Single mutations in a designed minibinder against a DUF4224 domain-containing protein from Comamonas

The target is a DUF4224 domain-containing protein from Comamonas, with this sequence: MSTFLTPDEIKELTGIARGKAGKTREMLQAATLRTMKIPFFLNAVGRPIVTRHSIEGQAIQEDSTETWEPAFSHG
The starting binder, 80 residues long and the first reference, is: SEEIIREMRSLVEELKEVAKLAKDPEAAEYRRQAFREFANYIISSFRKGKISLFELREIRNKMKIIVEENKAMVERELNQ

Modelled complex:
């Protein structure tokens, strides 16, 4: 059990095993994760990285920009 | 713990500079934005007590490895 999902687990999670229509597998997987609202990031070759925390339950956090410091625009 | 958060934000900024040198800078910027969004999510989760300090360190370590991989990729592109 690791902090991050394996490539096979991401394939099962997204249902995307291959690229098509001029899009890579990684591009399709990332788009699917975004649609599913699962937090992720990408490694240097564009492969999605997802934590188990993100999928063990709904990741509930405030969507408000106030979670961000309001002074961000000052800087 | 604030040091780890500061380092995670620094890694996001470091990736921004590396992305500018990439062969495909728009694709690299897309990857950087995902990196930033994920970091913000993790930081928020940690401050709410939803992830442990150990998990925060593991994620920071993964982010650091990925930044190093991006730097190596760009260096290969520039040297070839």
């Amino acid at each position: 059990m690791s902090t991050f999902l394996t490539p096979d687990e991401i394939k099962e999670l997204t249902g995307i095993a291959r690229g098509k229509a001029g899009k890579t597998r990684e591009m399709l997987q990332a788009a699917t994760l975004r649609t599913m609202k699962i937090p992720f990031f990408l490694n240097a070759v564009g492969r999605p990285i997802v934590t188990r925390h993100s999928i063990e339950g709904q990741a509930i956090q405030e969507d408000s920009t106030e979670t961000w410091e309001p002074a961000f625009s000052h800087g | 713990s604030e040091e780890i958060i500061r380092e995670m934000r620094s890694l996001v900024e470091e990736l921004k500079e590396v992305a500018k040198l990439a062969k495909d800078p728009e694709a690299a910027e897309y990857r950087r934005q995902a990196f930033r969004e994920f970091a913000n999510y993790i930081i928020s989760s940690f401050r709410k007590g939803k992830i442990s300090l150990f998990e925060l360190r593991e994620i920071r370590n993964k982010m650091k490895i990925i930044v190093e991989e991006n730097k190596a990729m760009v260096e290969r592109e520039l040297n070839q």

Every structure and every effect on binding described here is computed by a structure prediction model, not measured, and real binding may differ.

1. We begin in helix 3 of the binder, with Glu69→Tyr. With this mutation, the predicted affinity of the binder for the target falls, so the reference keeps Glu69. In the reference, Glu69 sits at the margin of the interface, only just reaching the target's Asn43 and Ala44. With Tyr69, the model does not settle on a reliable pose, so there are no contacts to compare and the cause stays open.

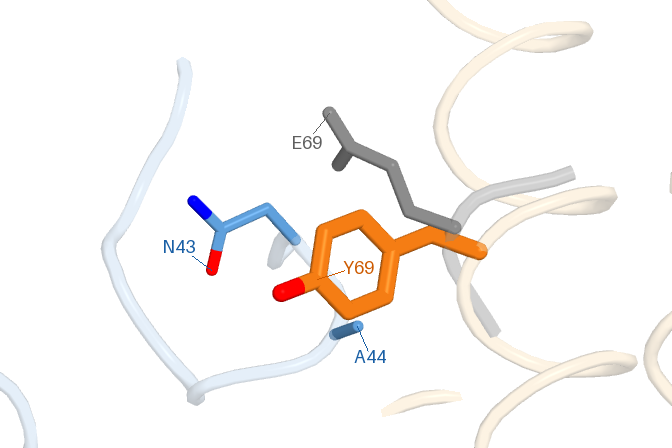
Glu69→Tyr on the binder, with the old side chain in gray, the new one in orange, and the target's Asn43 and Ala44 in blue. The close-ups each come from a single predicted structure, whose polar contacts are dashed; some don't hold up in repeat predictions, and the text doesn't count them.

2. Next is helix 2 of the binder, and Ala34→Thr. This variant has a higher predicted affinity than the reference, and Thr34 is carried forward. Ala34 touches only Leu42, on a strand of the target. Thr34 keeps that contact, adds Phe41 beside it, and its side chain hydrogen-bonds to the backbone of Leu42. Elsewhere, the binder's Tyr30 gains a hydrogen bond to the target's Arg34. A likely reason is that threonine is still small, yet brings both a methyl and a hydroxyl group to a spot where alanine offers only a methyl.

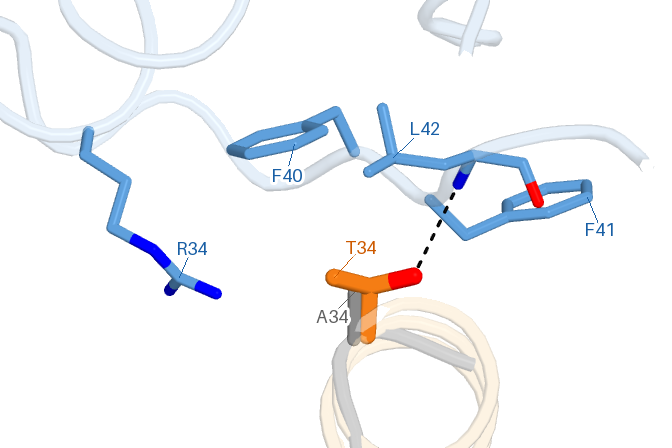
Ala34→Thr, with the old binder laid onto the new pose, near the target's Arg34, Phe40, Phe41 and Leu42.

3. One turn earlier in the same helix comes Arg31→Phe. Relative to the reference, this mutation is predicted to weaken the association with the target severely, so Arg31 stays. Arg31 lies against the target's Leu42, and its side chain hydrogen-bonds to the backbone of Ala44. Phe31 still covers Leu42 and also meets Asn43, but the hydrogen bond is gone, and the binder's Asn70 loses its contact with Ala44. The probable cause is that a phenylalanine side chain cannot hydrogen-bond to that backbone as arginine does.

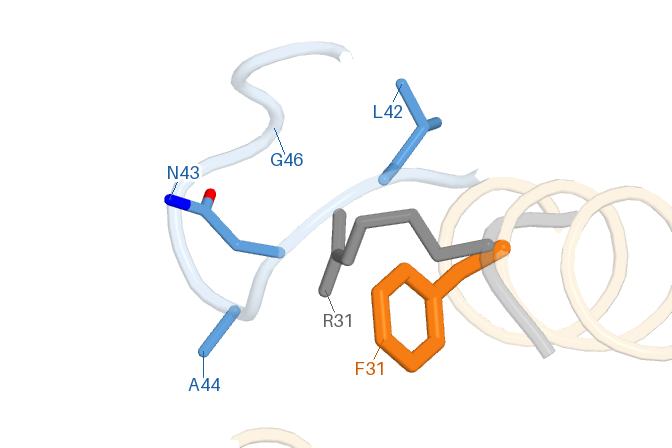
Arg31→Phe on the binder, shown with the target's Leu42, Asn43, Ala44 and Gly46.

4. We return to position 34, now with Thr34→Trp. When introduced into this binder, the mutation is predicted to impair binding to the target strongly, and Thr34 remains. Trp34 actually touches more of the target: Arg34, Phe40, Leu42, Trp68, Pro70 and Phe72. In exchange, it gives up Phe41 and the hydrogen bond to Leu42, the whole pose shifts, and the binder's Glu37 loses its salt bridge with the target's Arg34. Tryptophan is probably too large for this place, so new contacts come at the price of the old arrangement.

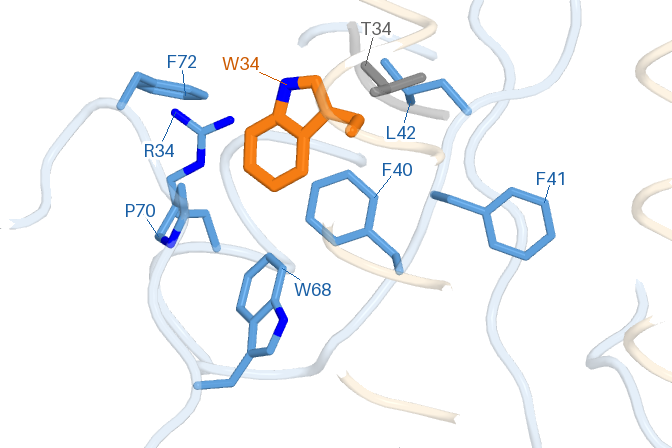
Thr34→Trp on the binder, with the target's Arg34, Phe40, Phe41, Leu42, Trp68, Pro70 and Phe72.

5. Further along helix 2 we have Tyr41→Leu. For this variant, the model expects binding to hold at about the same level, and the reference keeps its tyrosine. Tyr41 rests on the target's Pro39 and His53 and hydrogen-bonds to His53. Leu41 touches only Pro39. The lost hydrogen bond therefore seems to contribute little to the prediction, perhaps because a hydrophobic side chain against Pro39 is enough here.

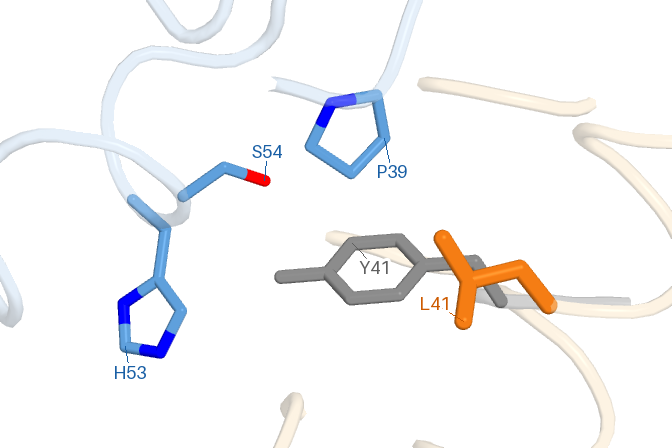
Tyr41→Leu on the binder, near the target's Pro39, His53 and Ser54.

6. Position 34 again, this time Thr34→Asn. According to the structural model, this mutation decreases binding to the target, and Thr34 is retained. Asn34 keeps the side-chain hydrogen bond to the backbone of Leu42 and still touches Leu42, but it loses Phe41. Nearby, the binder's Lys62 picks up a contact with Phe41, while the salt bridge between the binder's Glu37 and the target's Arg34 disappears. The likely difference is that asparagine has no methyl group to set against the hydrophobic Phe41.

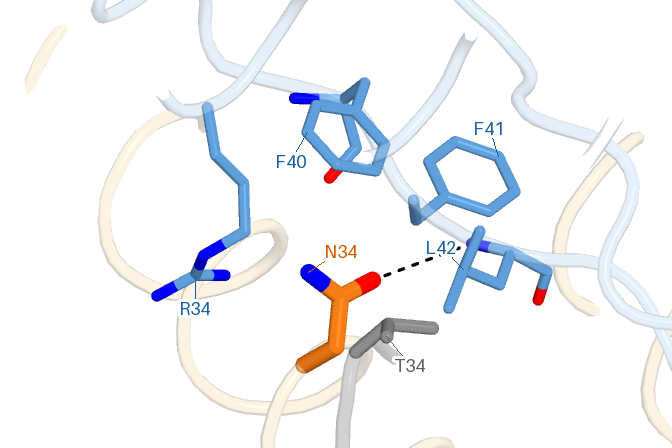
Thr34→Asn on the binder, with the target's Arg34, Phe40, Phe41 and Leu42.

7. In helix 3, facing the same strand of the target, is Ile66→Leu. With this mutation, the predicted affinity for the target falls, and Ile66 stays in place. Leu66 touches the same two target residues as Ile66, Phe41 and Asn43. The changes lie around it: Thr34 of the binder loses both its contact and its hydrogen bond with Leu42, and Asn70 loses Ala44, while Lys62 gains Phe41. Leucine is the same size as isoleucine but branches differently, and that change of shape may be what disturbs the neighbors.

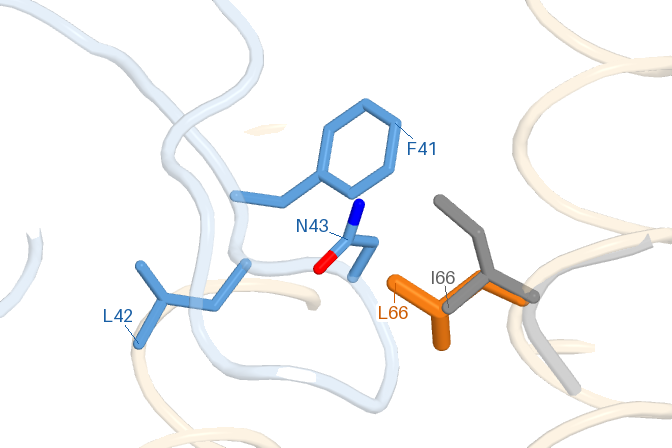
Ile66→Leu, with the old binder laid onto the new pose, near the target's Phe41, Leu42 and Asn43.

8. Now the middle of helix 2, with Phe38→Leu. This variant has a predicted affinity similar to that of the reference, which is left unchanged. Phe38 covers the target's Pro39, Phe40, Phe41 and Thr51; Leu38 keeps the first three and drops Thr51. Around it, the binder's Tyr41 loses its hydrogen bond to His53, and Lys62 exchanges Ile49 for Phe41. A smaller hydrophobic side chain seems to be sufficient here, presumably because most of the greasy contact survives.

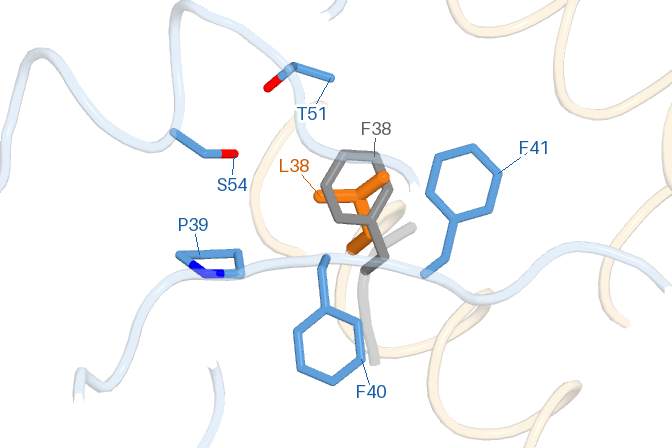
Phe38→Leu on the binder, with the target's Pro39, Phe40, Phe41, Thr51 and Ser54.

9. Across in helix 3 is Lys62→Phe. Relative to the reference, this mutation is not predicted to alter the association with the target, and Lys62 stays. Lys62 lies along the target's Phe4 and Ile49. Phe62 holds on to both and adds Phe41. One might expect the extra aromatic contact to help, but the prediction shows no clear gain, and the contacts do not say why.

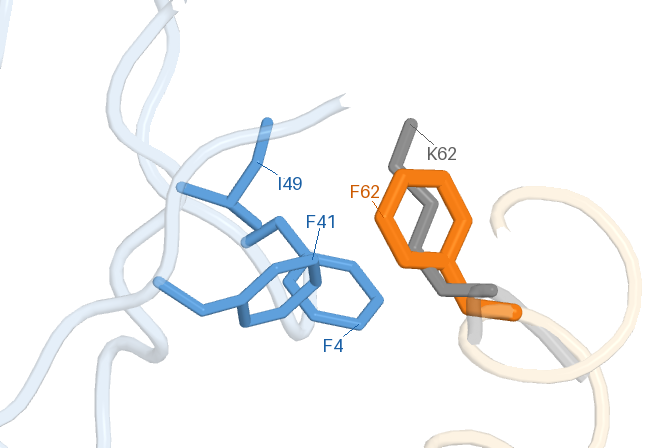
Lys62→Phe on the binder, near the target's Phe4, Phe41 and Ile49.

10. Position 41 returns with Tyr41→Val. When introduced into this binder, the mutation has no appreciable predicted effect on binding to the target, so tyrosine is kept. Like leucine before it, Val41 stays against Pro39 and gives up both the contact and the hydrogen bond with the target's His53. The same inference holds: a hydrophobic side chain facing Pro39 appears to suffice, even a fairly small one.

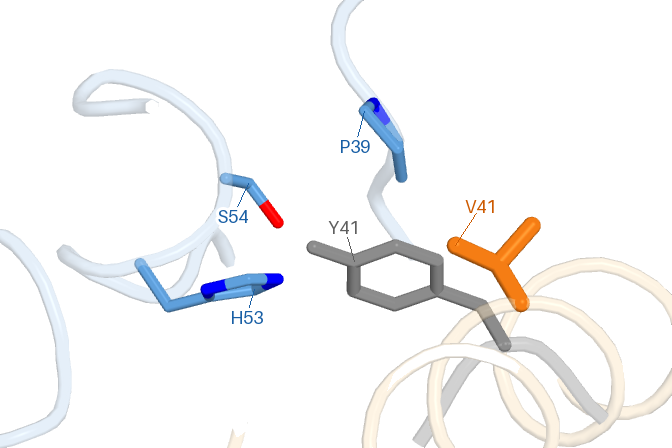
Tyr41→Val on the binder, with the target's Pro39, His53 and Ser54.

11. Back to position 38, with Phe38→Asp. For this variant, the model expects binding to fall sharply, and Phe38 stays. Asp38 still touches Pro39, Phe40 and Phe41, and its side chain even hydrogen-bonds to the backbone of Phe40. Three other hydrogen bonds vanish, however: from the binder's Tyr30 to Arg34, Thr34 to Leu42, and Tyr41 to His53. Ile59 gains Phe41. The probable problem is a negative charge placed among hydrophobic target residues, where leucine is tolerated.

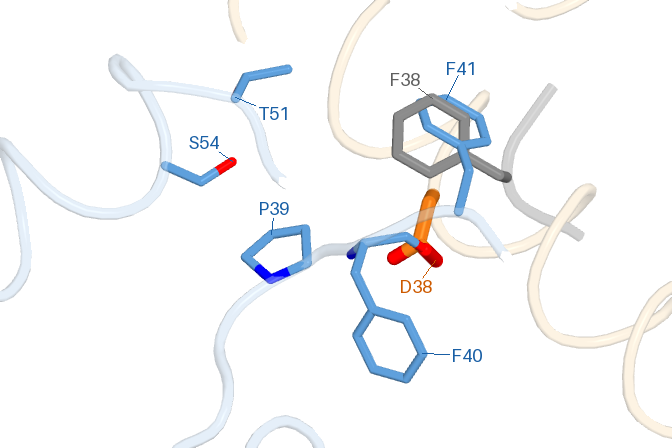
Phe38→Asp on the binder, with the target's Pro39, Phe40, Phe41, Thr51 and Ser54.

12. In the loop between helices 2 and 3 comes Ile51→Leu. According to the structural model, this mutation increases binding to the target, and Leu51 joins the reference. Isoleucine and leucine both rest on the target's His53, and no other contact changes. The two side chains differ only in shape, so the contacts do not explain the gain.

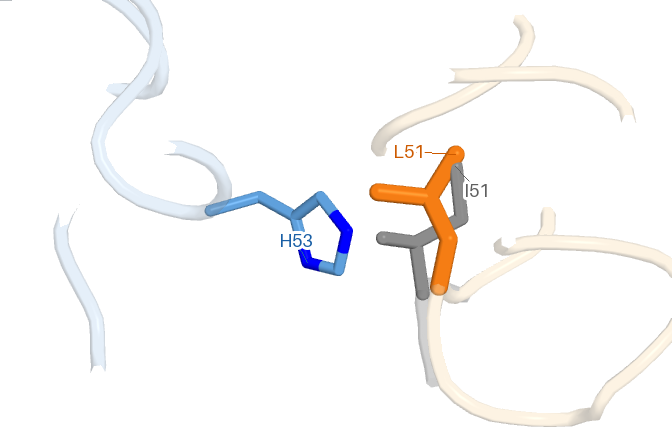
Ile51→Leu on the binder, beside the target's His53.

13. Next to Thr34 in helix 2 is Phe35→Met. With this mutation, the predicted affinity of the binder for the target rises, and Met35 is carried forward. Both side chains sit against the target's Phe41, and the binder's Met63 loses its own contact with that residue. On contacts alone we would not foresee an improvement. Methionine is more flexible than phenylalanine and may fit better beside Phe41, but that is only a guess.

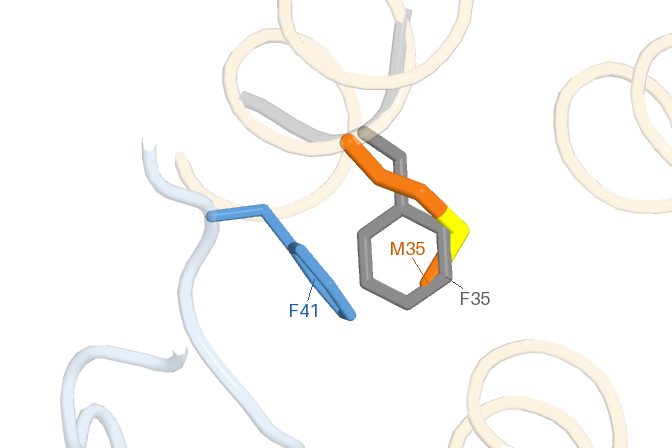
Phe35→Met, with the old binder laid onto the new pose, beside the target's Phe41.

14. Near the end of helix 2 is Ile42→Tyr. This variant has a higher predicted affinity than the reference, and Tyr42 is carried forward. Ile42 makes only marginal contact with the target's Thr51 and His53. Tyr42 lies against Pro39 and Thr51 and hydrogen-bonds to Thr51. The pose shifts as well: the binder's Glu55 gains His53, while Tyr41 and Ser45 let go of it, Ser45 losing a hydrogen bond too. The gain plausibly comes from a larger, aromatic side chain that can also hydrogen-bond.

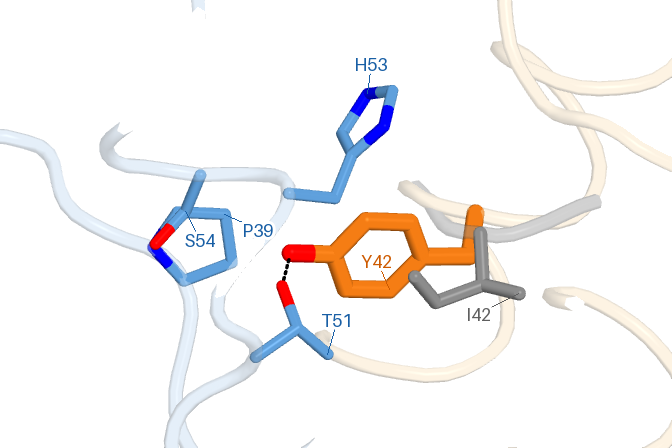
Ile42→Tyr on the binder, with the target's Pro39, Thr51, His53 and Ser54.

15. We revisit position 31 with Arg31→Ile. Relative to the reference, this mutation is predicted to weaken the association with the target severely, and Arg31 remains. Arg31 now touches both Leu42 and Ala44 and hydrogen-bonds to the backbone of Ala44. Ile31 keeps only Leu42. As with phenylalanine, the likely cause is the loss of a hydrogen bond that a hydrocarbon side chain cannot replace.

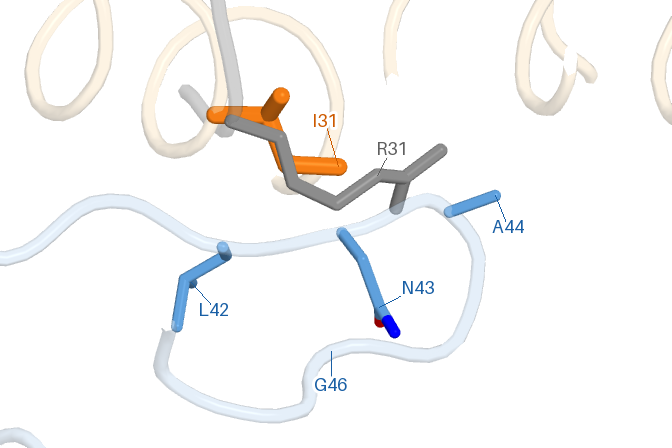
Arg31→Ile on the binder, with the target's Leu42, Asn43, Ala44 and Gly46.

16. Finally, Thr34→Asn is tried again, now on the updated reference. When introduced into this binder, it is again predicted to impair binding to the target, and Thr34 stays. This time Asn34 keeps Phe41 but loses Leu42, including the hydrogen bond to its backbone. The details differ from the earlier attempt, yet both times asparagine holds on to less of the Phe41 and Leu42 pair than threonine does, perhaps because its amide is more polar and it lacks the methyl group.

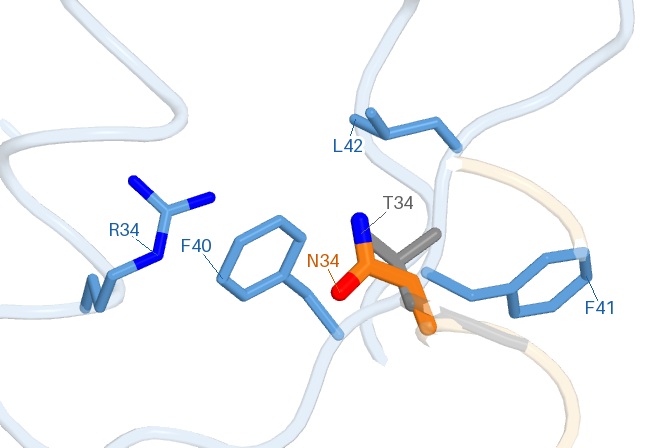
Thr34→Asn on the binder, with the target's Arg34, Phe40, Phe41 and Leu42.

The best design by these predictions is thus the reference as it now stands, with Thr34, Met35, Tyr42 and Leu51. Its predicted affinity is far higher than that of the starting binder, and its modelled interface is confident. Its sequence is: SEEIIREMRSLVEELKEVAKLAKDPEAAEYRRQTMREFANYYISSFRKGKLSLFELREIRNKMKIIVEENKAMVERELNQ

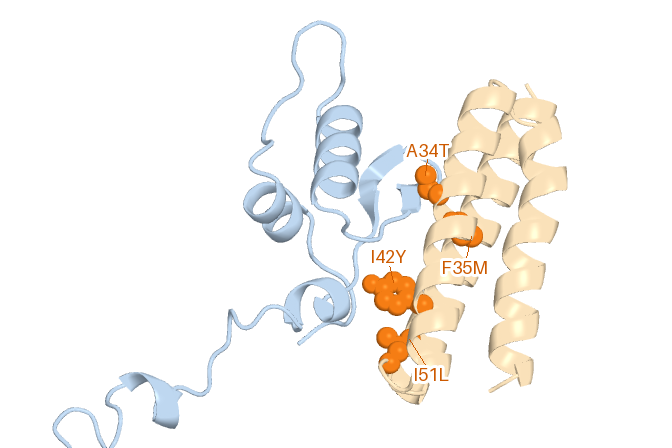
The whole final complex, with the target in pale blue, the binder in pale orange, and the side chains that differ from the start as orange spheres.

So what does this target want from a binder? The predictions favor a helix 2 that runs along the target's Pro39 to Ala44 stretch, with helix 3 alongside. Position 31 needs an arginine that can reach the backbone of Ala44; both hydrophobic replacements are predicted to cost a great deal. Position 34 favors a small side chain with both a methyl and a hydroxyl group, against Phe41 and Leu42: alanine offers less, asparagine fits less well, and tryptophan is far too disruptive. Position 38 should be hydrophobic, phenylalanine or leucine, and never a buried negative charge. Position 42 favors tyrosine over isoleucine, near Pro39 and Thr51. Position 66 favors isoleucine over leucine.

Other positions are more forgiving or less well understood. Tyrosine, leucine and valine are predicted to be about equal at 41, as are lysine and phenylalanine at 62. Methionine at 35 and leucine at 51 are favored, though the contacts do not show why. Tyrosine at 69 is best avoided, for reasons the model leaves unclear. The salt bridge from the binder's Glu37 to the target's Arg34 is present in the final design, but no mutation tests it directly. The broader lesson is that adding contacts does not by itself raise predicted affinity: the side chain must also suit its surroundings and leave its neighbors in place.